A nanobody against ribosomal protein L30E

The target is ribosomal protein L30E from Oscillospiraceae: MSVSKEKLFGLLTICRKAGRMTMGFDSVKESILTDKAKAVFLASDISAKTEKEVRFFADQKAVPVHCIDATIAEIEFSVGRKAGVIGICDEGFAKKLTELIG

The starting nanobody, numbered sequentially along its chain: QVQLQESGGGLVQAGGSLRLSCAASGRIFSIFSMGWYRQAPGKERELVATILDDGGTFYADSVRGRFTIARDNAKNTVYLQMNSLNPEDTAVYYCNALVFRGSPVEFEDYWGQGTQVTVSS

Backbone model:
Amino acid sequence: MSVSKEKLFGLLTICRKAGRMTMGFDSVKESILTDKAKAVFLASDISAKTEKEVRFFADQKAVPVHCIDATIAEIEFSVGRKAGVIGICDEGFAKKLTELIG
Amino acid sequence: QVQLQESGGGLVQAGGSLRLSCAASGRIFSIFSMGWYRQAPGKERELVATILDDGGTFYADSVRGRFTIARDNAKNTVYLQMNSLNPEDTAVYYCNALVFRGSPVEFEDYWGQGTQVTVSS
């Protein structure tokens, strides 16, 4: 499964600028539990513990969880903030990102 | 090195329509997205609509269903059709281009000078 990092990070950047993205475990967990998150994306180098915890909450709310081919460092450089867990709080962007990583 | 020129703003009565245009020039081949932000007095600039290089679109909730963004690739111009305008749409509208800067993956914003849209009751 391959994905263009240009397209991936461009979409994430727009979503962040639109105020429809949460970053970090605590913020993403809250967005899942309050039914705001439409999809969750995980950095490639996130810990197994964190991944299990995110999937636990996301599964309870039927929120899809996807791994992306980008490290936490790459996300910080391109999107401007360090995060291993990203929540997308917009259905259109979530759909587009999901289709991209396919 | 992207220049953006907006046009099409003005005064319109509530319920009316306007079409904004933004022409891009310069090093346009690296544009990832073009779109519109707006800023009302005393408020922060907010995203209104954006269109991606592949044609995908995004709209703020407050304008969804009323505004339509479209691109004319031959002219490197994006348009914002604004219908069913209300006084809360009053703002300076800024054209924006998000430009890909290469490896490592990085993006830069370019802005127009803004065009005033005023919606009267």

All structures and effects of sequence changes here are inferred by computation, not measured.

The first mutant changes F to Y at position 100 in CDR3, where the ring rests against target E6. The predicted binding verdict is unfavorable, so the starting design stays. Y100 meets the same residue, and the contacts do not explain the drop.

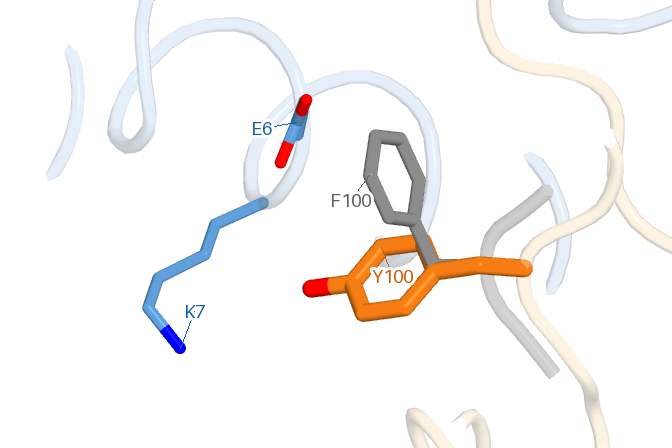
F to Y at position 100 near target E6 and K7, with the old side chain gray, the new one orange and target residues blue. Only one of the repeated predictions is pictured each time, with dashes for its possible hydrogen bonds; the discussion ignores those that don't recur across predictions.

Next is E to A at position 106 in CDR3, which lies against target F77. The short version: likely better binding, making this the best design so far. A106 keeps the contact, and a small nonpolar group may suit that aromatic neighbor better than a carboxylate.

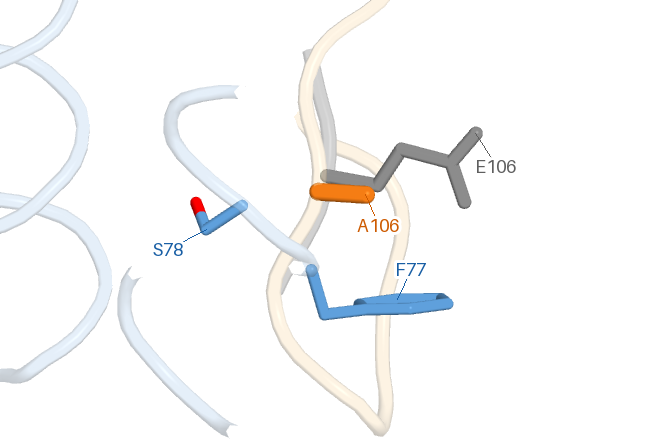
E to A at position 106, with target F77 and S78.

With A106 in place, a mutant changes D to Y at position 54 in CDR2, where the aspartate forms a salt bridge with target K96. The computed call is that binding is down. Y54 leans on target K7 instead, which probably cannot repay the lost charge pair.

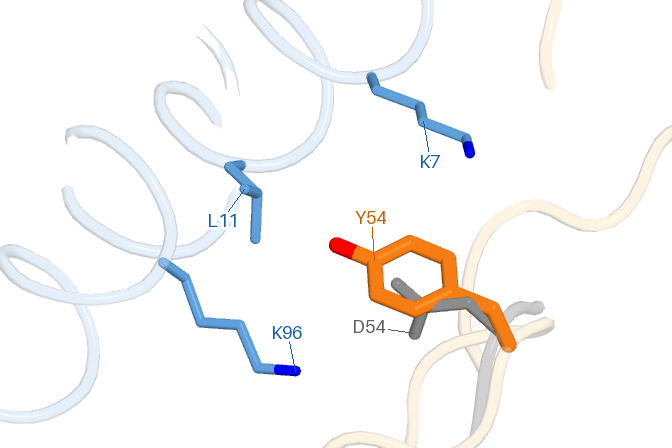
D to Y at position 54, with target K7, L11 and K96.

The following mutant combines G to S at position 56, F to Y at position 100 and V to G at position 105. G56 grazes target K96, F100 meets target E6, and V105 contacts target K5 and F9 while its backbone hydrogen-bonds to target S78. The binder likely ranks above the best design so far, and all three changes carry forward. S56 hydrogen-bonds to K96, Y100 stays on E6, and G105 only skims the surface. Binder N96 also gains a hydrogen bond to target K17. Since Y100 alone was unfavorable, the gain plausibly comes from the other changes, but neither is isolated.

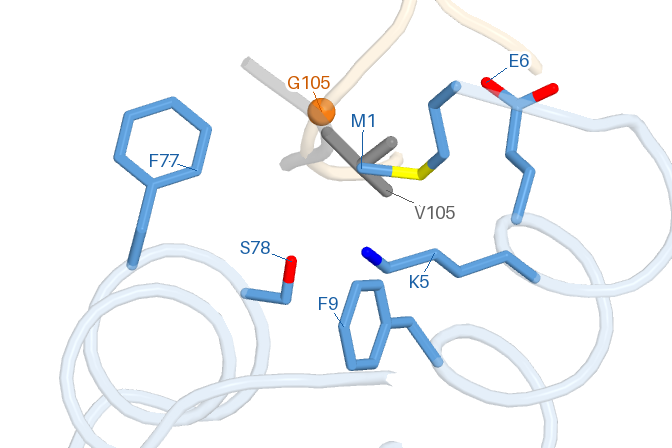
V to G at position 105, with target M1, K5, E6, F9, F77 and S78.

Another mutant changes D to Y at position 53, F to E at position 58 and P to I at position 104. D53 pairs with target K7, F58 in CDR2 sits among target L11, G92, F93 and K96, and P104 touches target M1. This binder is predicted to engage the target far less tightly than the best design so far. Its placement is too uncertain to read contacts from. Removing a salt bridge and putting charge on a largely nonpolar patch are both plausible causes.

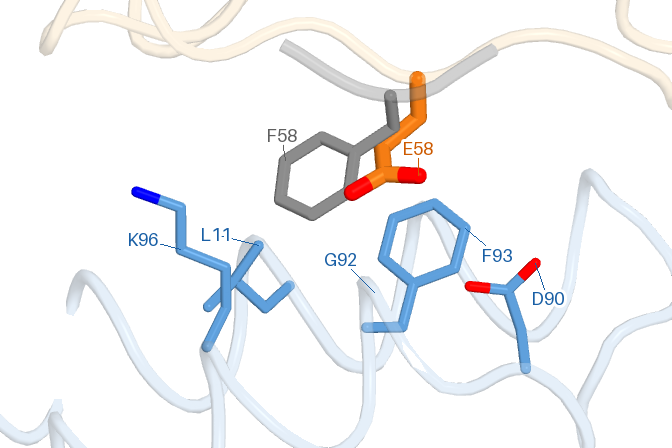
F to E at position 58, with target L11, G92, F93 and K96.

Consider S to Y at position 33 with F to V at position 58. S33 in CDR1 brushes target I14, and F58 covers the patch around target F93. The pair is expected to hurt binding badly. The binder shifts: Y33 meets target G10 and I14, binder F32 loses both, and V58 retains only F93. Crowding at 33 and lost coverage at 58 may both contribute.

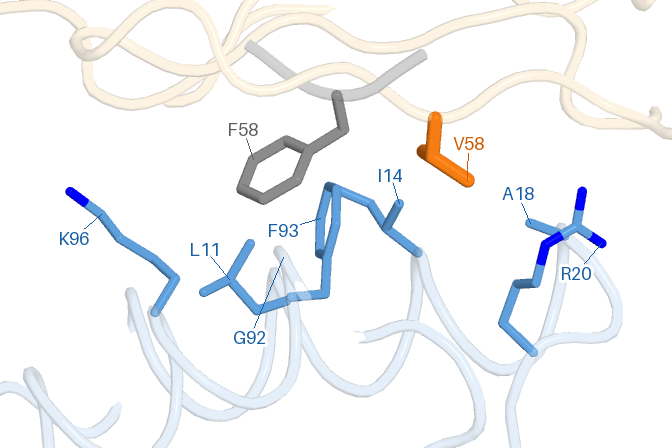
F to V at position 58, with target L11, G92, F93 and K96.

A single change, D to Q at position 53, replaces the salt bridge partner of target K7. The modelled verdict is unfavorable. Q53 finds no lasting contact, suggesting that this lysine needs a negative charge rather than just a polar group.

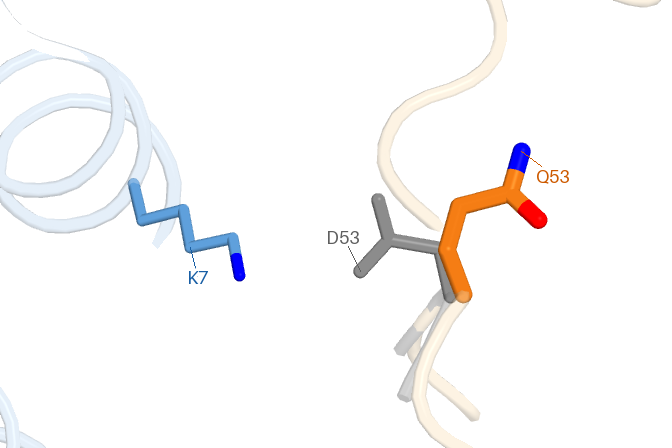
D to Q at position 53, with target K7.

Next come F to Y at position 58, A to F at position 106 and F to K at position 107. F58 occupies its patch, A106 now lies lightly on target F77, and F107 in CDR3 covers target E6 and G10. In short, binding is likely much worse. Y58 loses target L11 and K96, F106 finds no stable partner, and K107 only grazes target S78. Glycine leaves a helix surface open to a flat ring, which lysine probably replaces poorly.

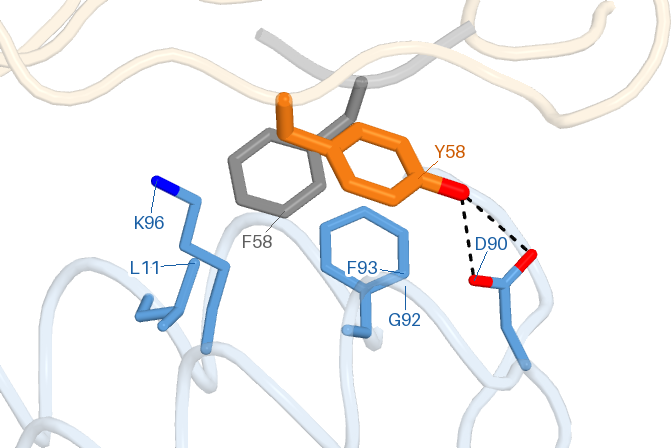
F to Y at position 58, with target L11, G92, F93 and K96.

Another mutant changes G to V at position 105 and A to D at position 106, both in light contact around target F77. Here the predicted call is that binding is down. V105 regains target F9 and the backbone bond to target S78, while D106 lies against F77. More contact does not ensure a gain, and an acid at 106 may again be a poor match.

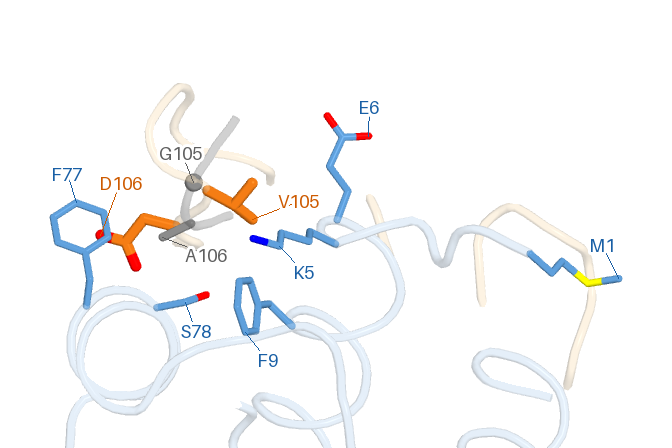
G to V at position 105 and A to D at position 106, with target F9, F77 and S78.

Three CDR3 changes follow: L to F at position 98, F to Y at position 107 and D to I at position 109. L98 rests on target T13 and I14, F107 on target E6 and G10, and D109 forms a salt bridge with target K17. The binder likely ranks far below the best design so far. F98 reaches K17 and Y107 hydrogen-bonds to the E6 backbone. However, K17 loses both the salt bridge and its bond to binder N96. Leaving that charge beside nonpolar F98 and I109 may be the main cost.

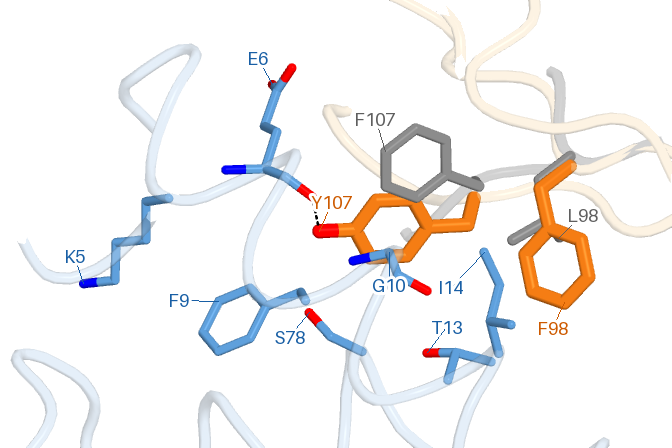
F to Y at position 107 and L to F at position 98, with target E6, G10, T13 and I14.

In CDR1, a mutant changes F to Y at position 32 and S to M at position 33. F32 spans target K7, G10 and I14, and S33 brushes I14. This binder is expected to hold the target less tightly. Y32 adds a hydrogen bond to the K7 backbone and M33 presses on I14, but binder F58 loses target L11. The extra bulk may disturb the neighboring fit.

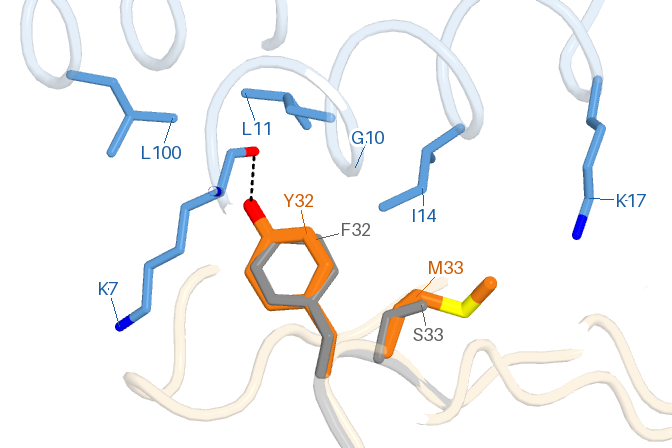
F to Y at position 32 and S to M at position 33, with target K7, G10 and I14.

Take F to L at position 58, A to E at position 106 and D to E at position 109, which face target F93, F77 and K17 respectively. Together they are predicted to hurt binding greatly. Of the patch F58 covered, L58 keeps only F93, and E106 puts an acid back against F77. E109 preserves the salt bridge, though binder N96 loses its bond to K17. Any of these could contribute.

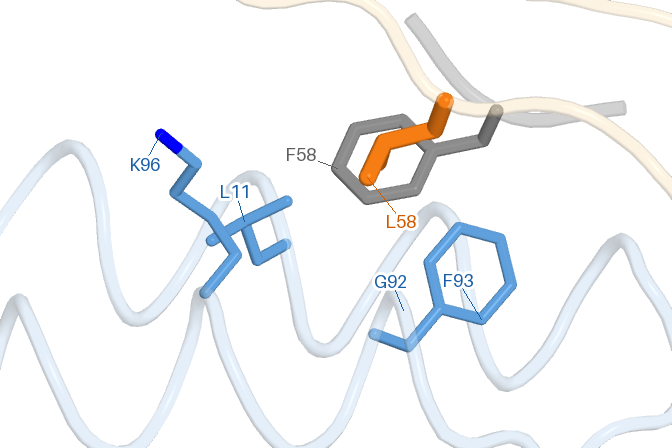
F to L at position 58, with target L11, G92, F93 and K96.

The next mutant changes F to I at position 32, L to Q at position 98 and G to A at position 105. F32 and L98 share target I14, while G105 skims the area near target F77. The computed verdict is strongly unfavorable. I32 keeps only target G10, and Q98 and A105 make faint contacts. Losing the nonpolar cover over I14 is a likely reason.

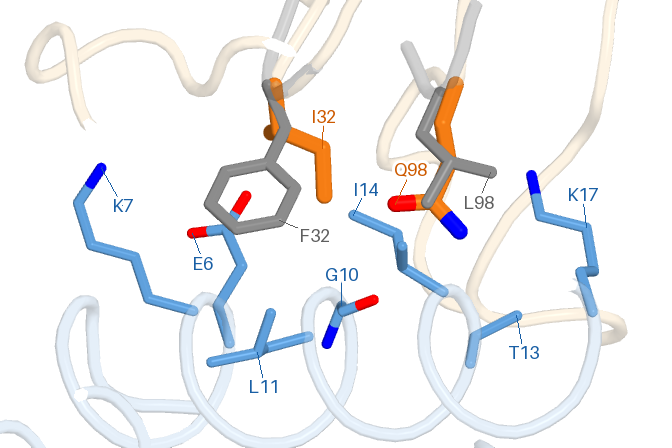
L to Q at position 98 and F to I at position 32, with target G10, T13 and I14.

Another pairs S to R at position 56 with A to L at position 106. S56 hydrogen-bonds to target K96, and A106 just reaches target F77. The short version: likely far worse binding. L106 lies on F77 and R56 against K96, which loses its salt bridge to binder D54. Placing a positive charge beside the lysine probably disrupts that pairing.

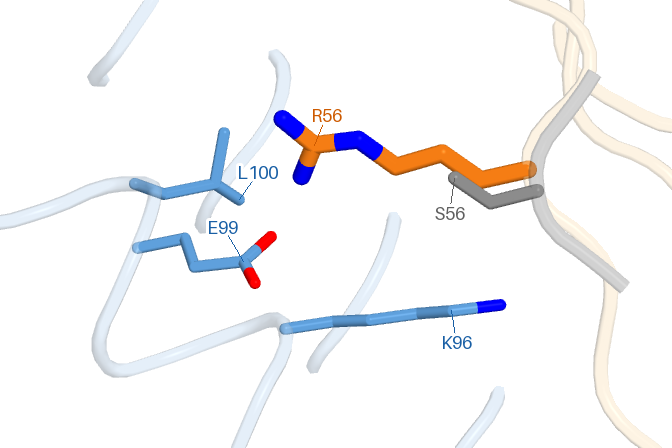
S to R at position 56, with target K96, E99 and L100.

Then come S to H at position 33, near target I14, and P to V at position 104, on target M1. The call is that predicted binding is sharply down. H33 meets I14, and V104 leaves M1 to graze target F77. Binder F58 loses target L11 and binder N96 its bond to target K17. Crowding at 33 or an altered CDR3 shape could be responsible.

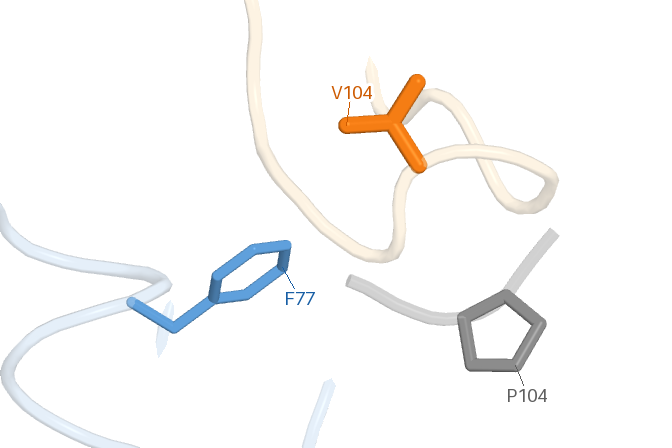
P to V at position 104 near target F77, with the old binder laid onto the new pose.

A single CDR2 change, L to G at position 52, removes a side chain in slight contact with target L11, I14 and K96. The binder likely ranks far below the best design so far. G52 has no steady partner, and binder F58 slips off target L11 and G92. The leucine may brace the loop and its neighbors, mattering more than its light contacts suggest.

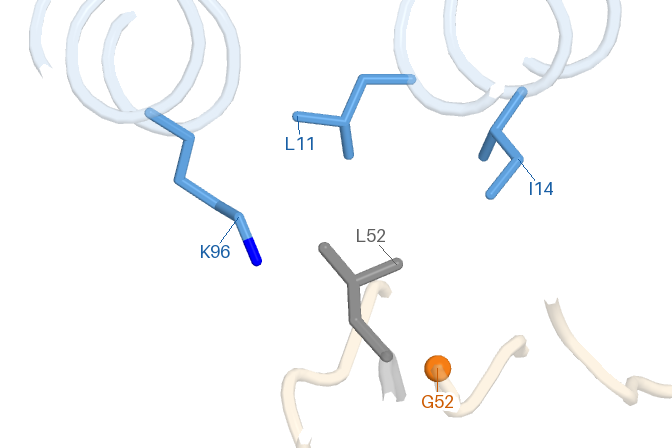
L to G at position 52, with target L11, I14 and K96.

A further mutant changes R to P at position 101 and E to Y at position 108, CDR3 residues with no persistent target contact. This binder is predicted to engage the target more tightly, and both changes are kept. P101 grazes target E6 and Y108 stays clear, while binder F32 gains target L11 and binder F107 gains target F9. Proline may steady the loop, but the two effects cannot be separated.

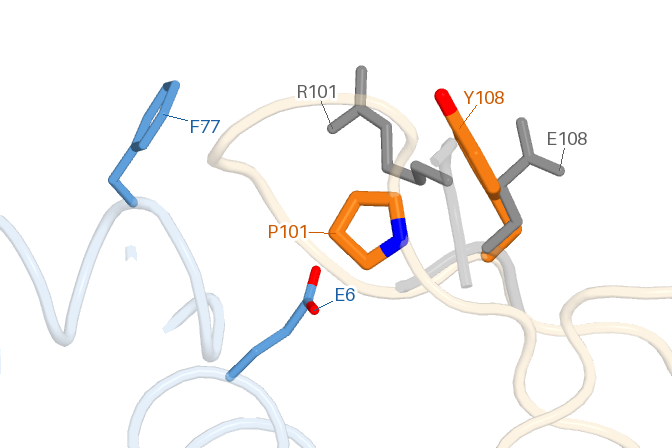
R to P at position 101 and E to Y at position 108, with target E6 and F77.

That mutant is the best overall, with a confidently modelled interface and far better predicted binding than the start. It carries S56, Y100, P101, G105, A106 and Y108: QVQLQESGGGLVQAGGSLRLSCAASGRIFSIFSMGWYRQAPGKERELVATILDDGSTFYADSVRGRFTIARDNAKNTVYLQMNSLNPEDTAVYYCNALVYPGSPGAFYDYWGQGTQVTVSS

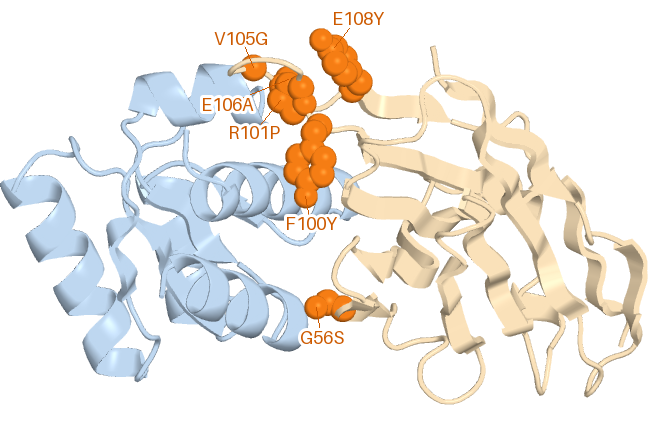
The final complex, with the target pale blue, the binder pale orange and side chains that differ from the start as orange spheres.

The predictions favor nonpolar cover over the target helix from E6 to I14, supplied by binder F32, L98 and F107. They also favor binder F58 on the patch around target L11 and F93, with L52 retained nearby. The target's lysines want acidic or hydrogen-bonding partners: binder D53 for K7, D54 and S56 for K96, and D109 for K17. Near target F77, small residues at binder positions 105 and 106 fare best. The changes to avoid, though many were tried only in combination, are removing those acids, replacing F58, enlarging S33, putting an acid or bulk at 106, and placing positive charge beside target K96.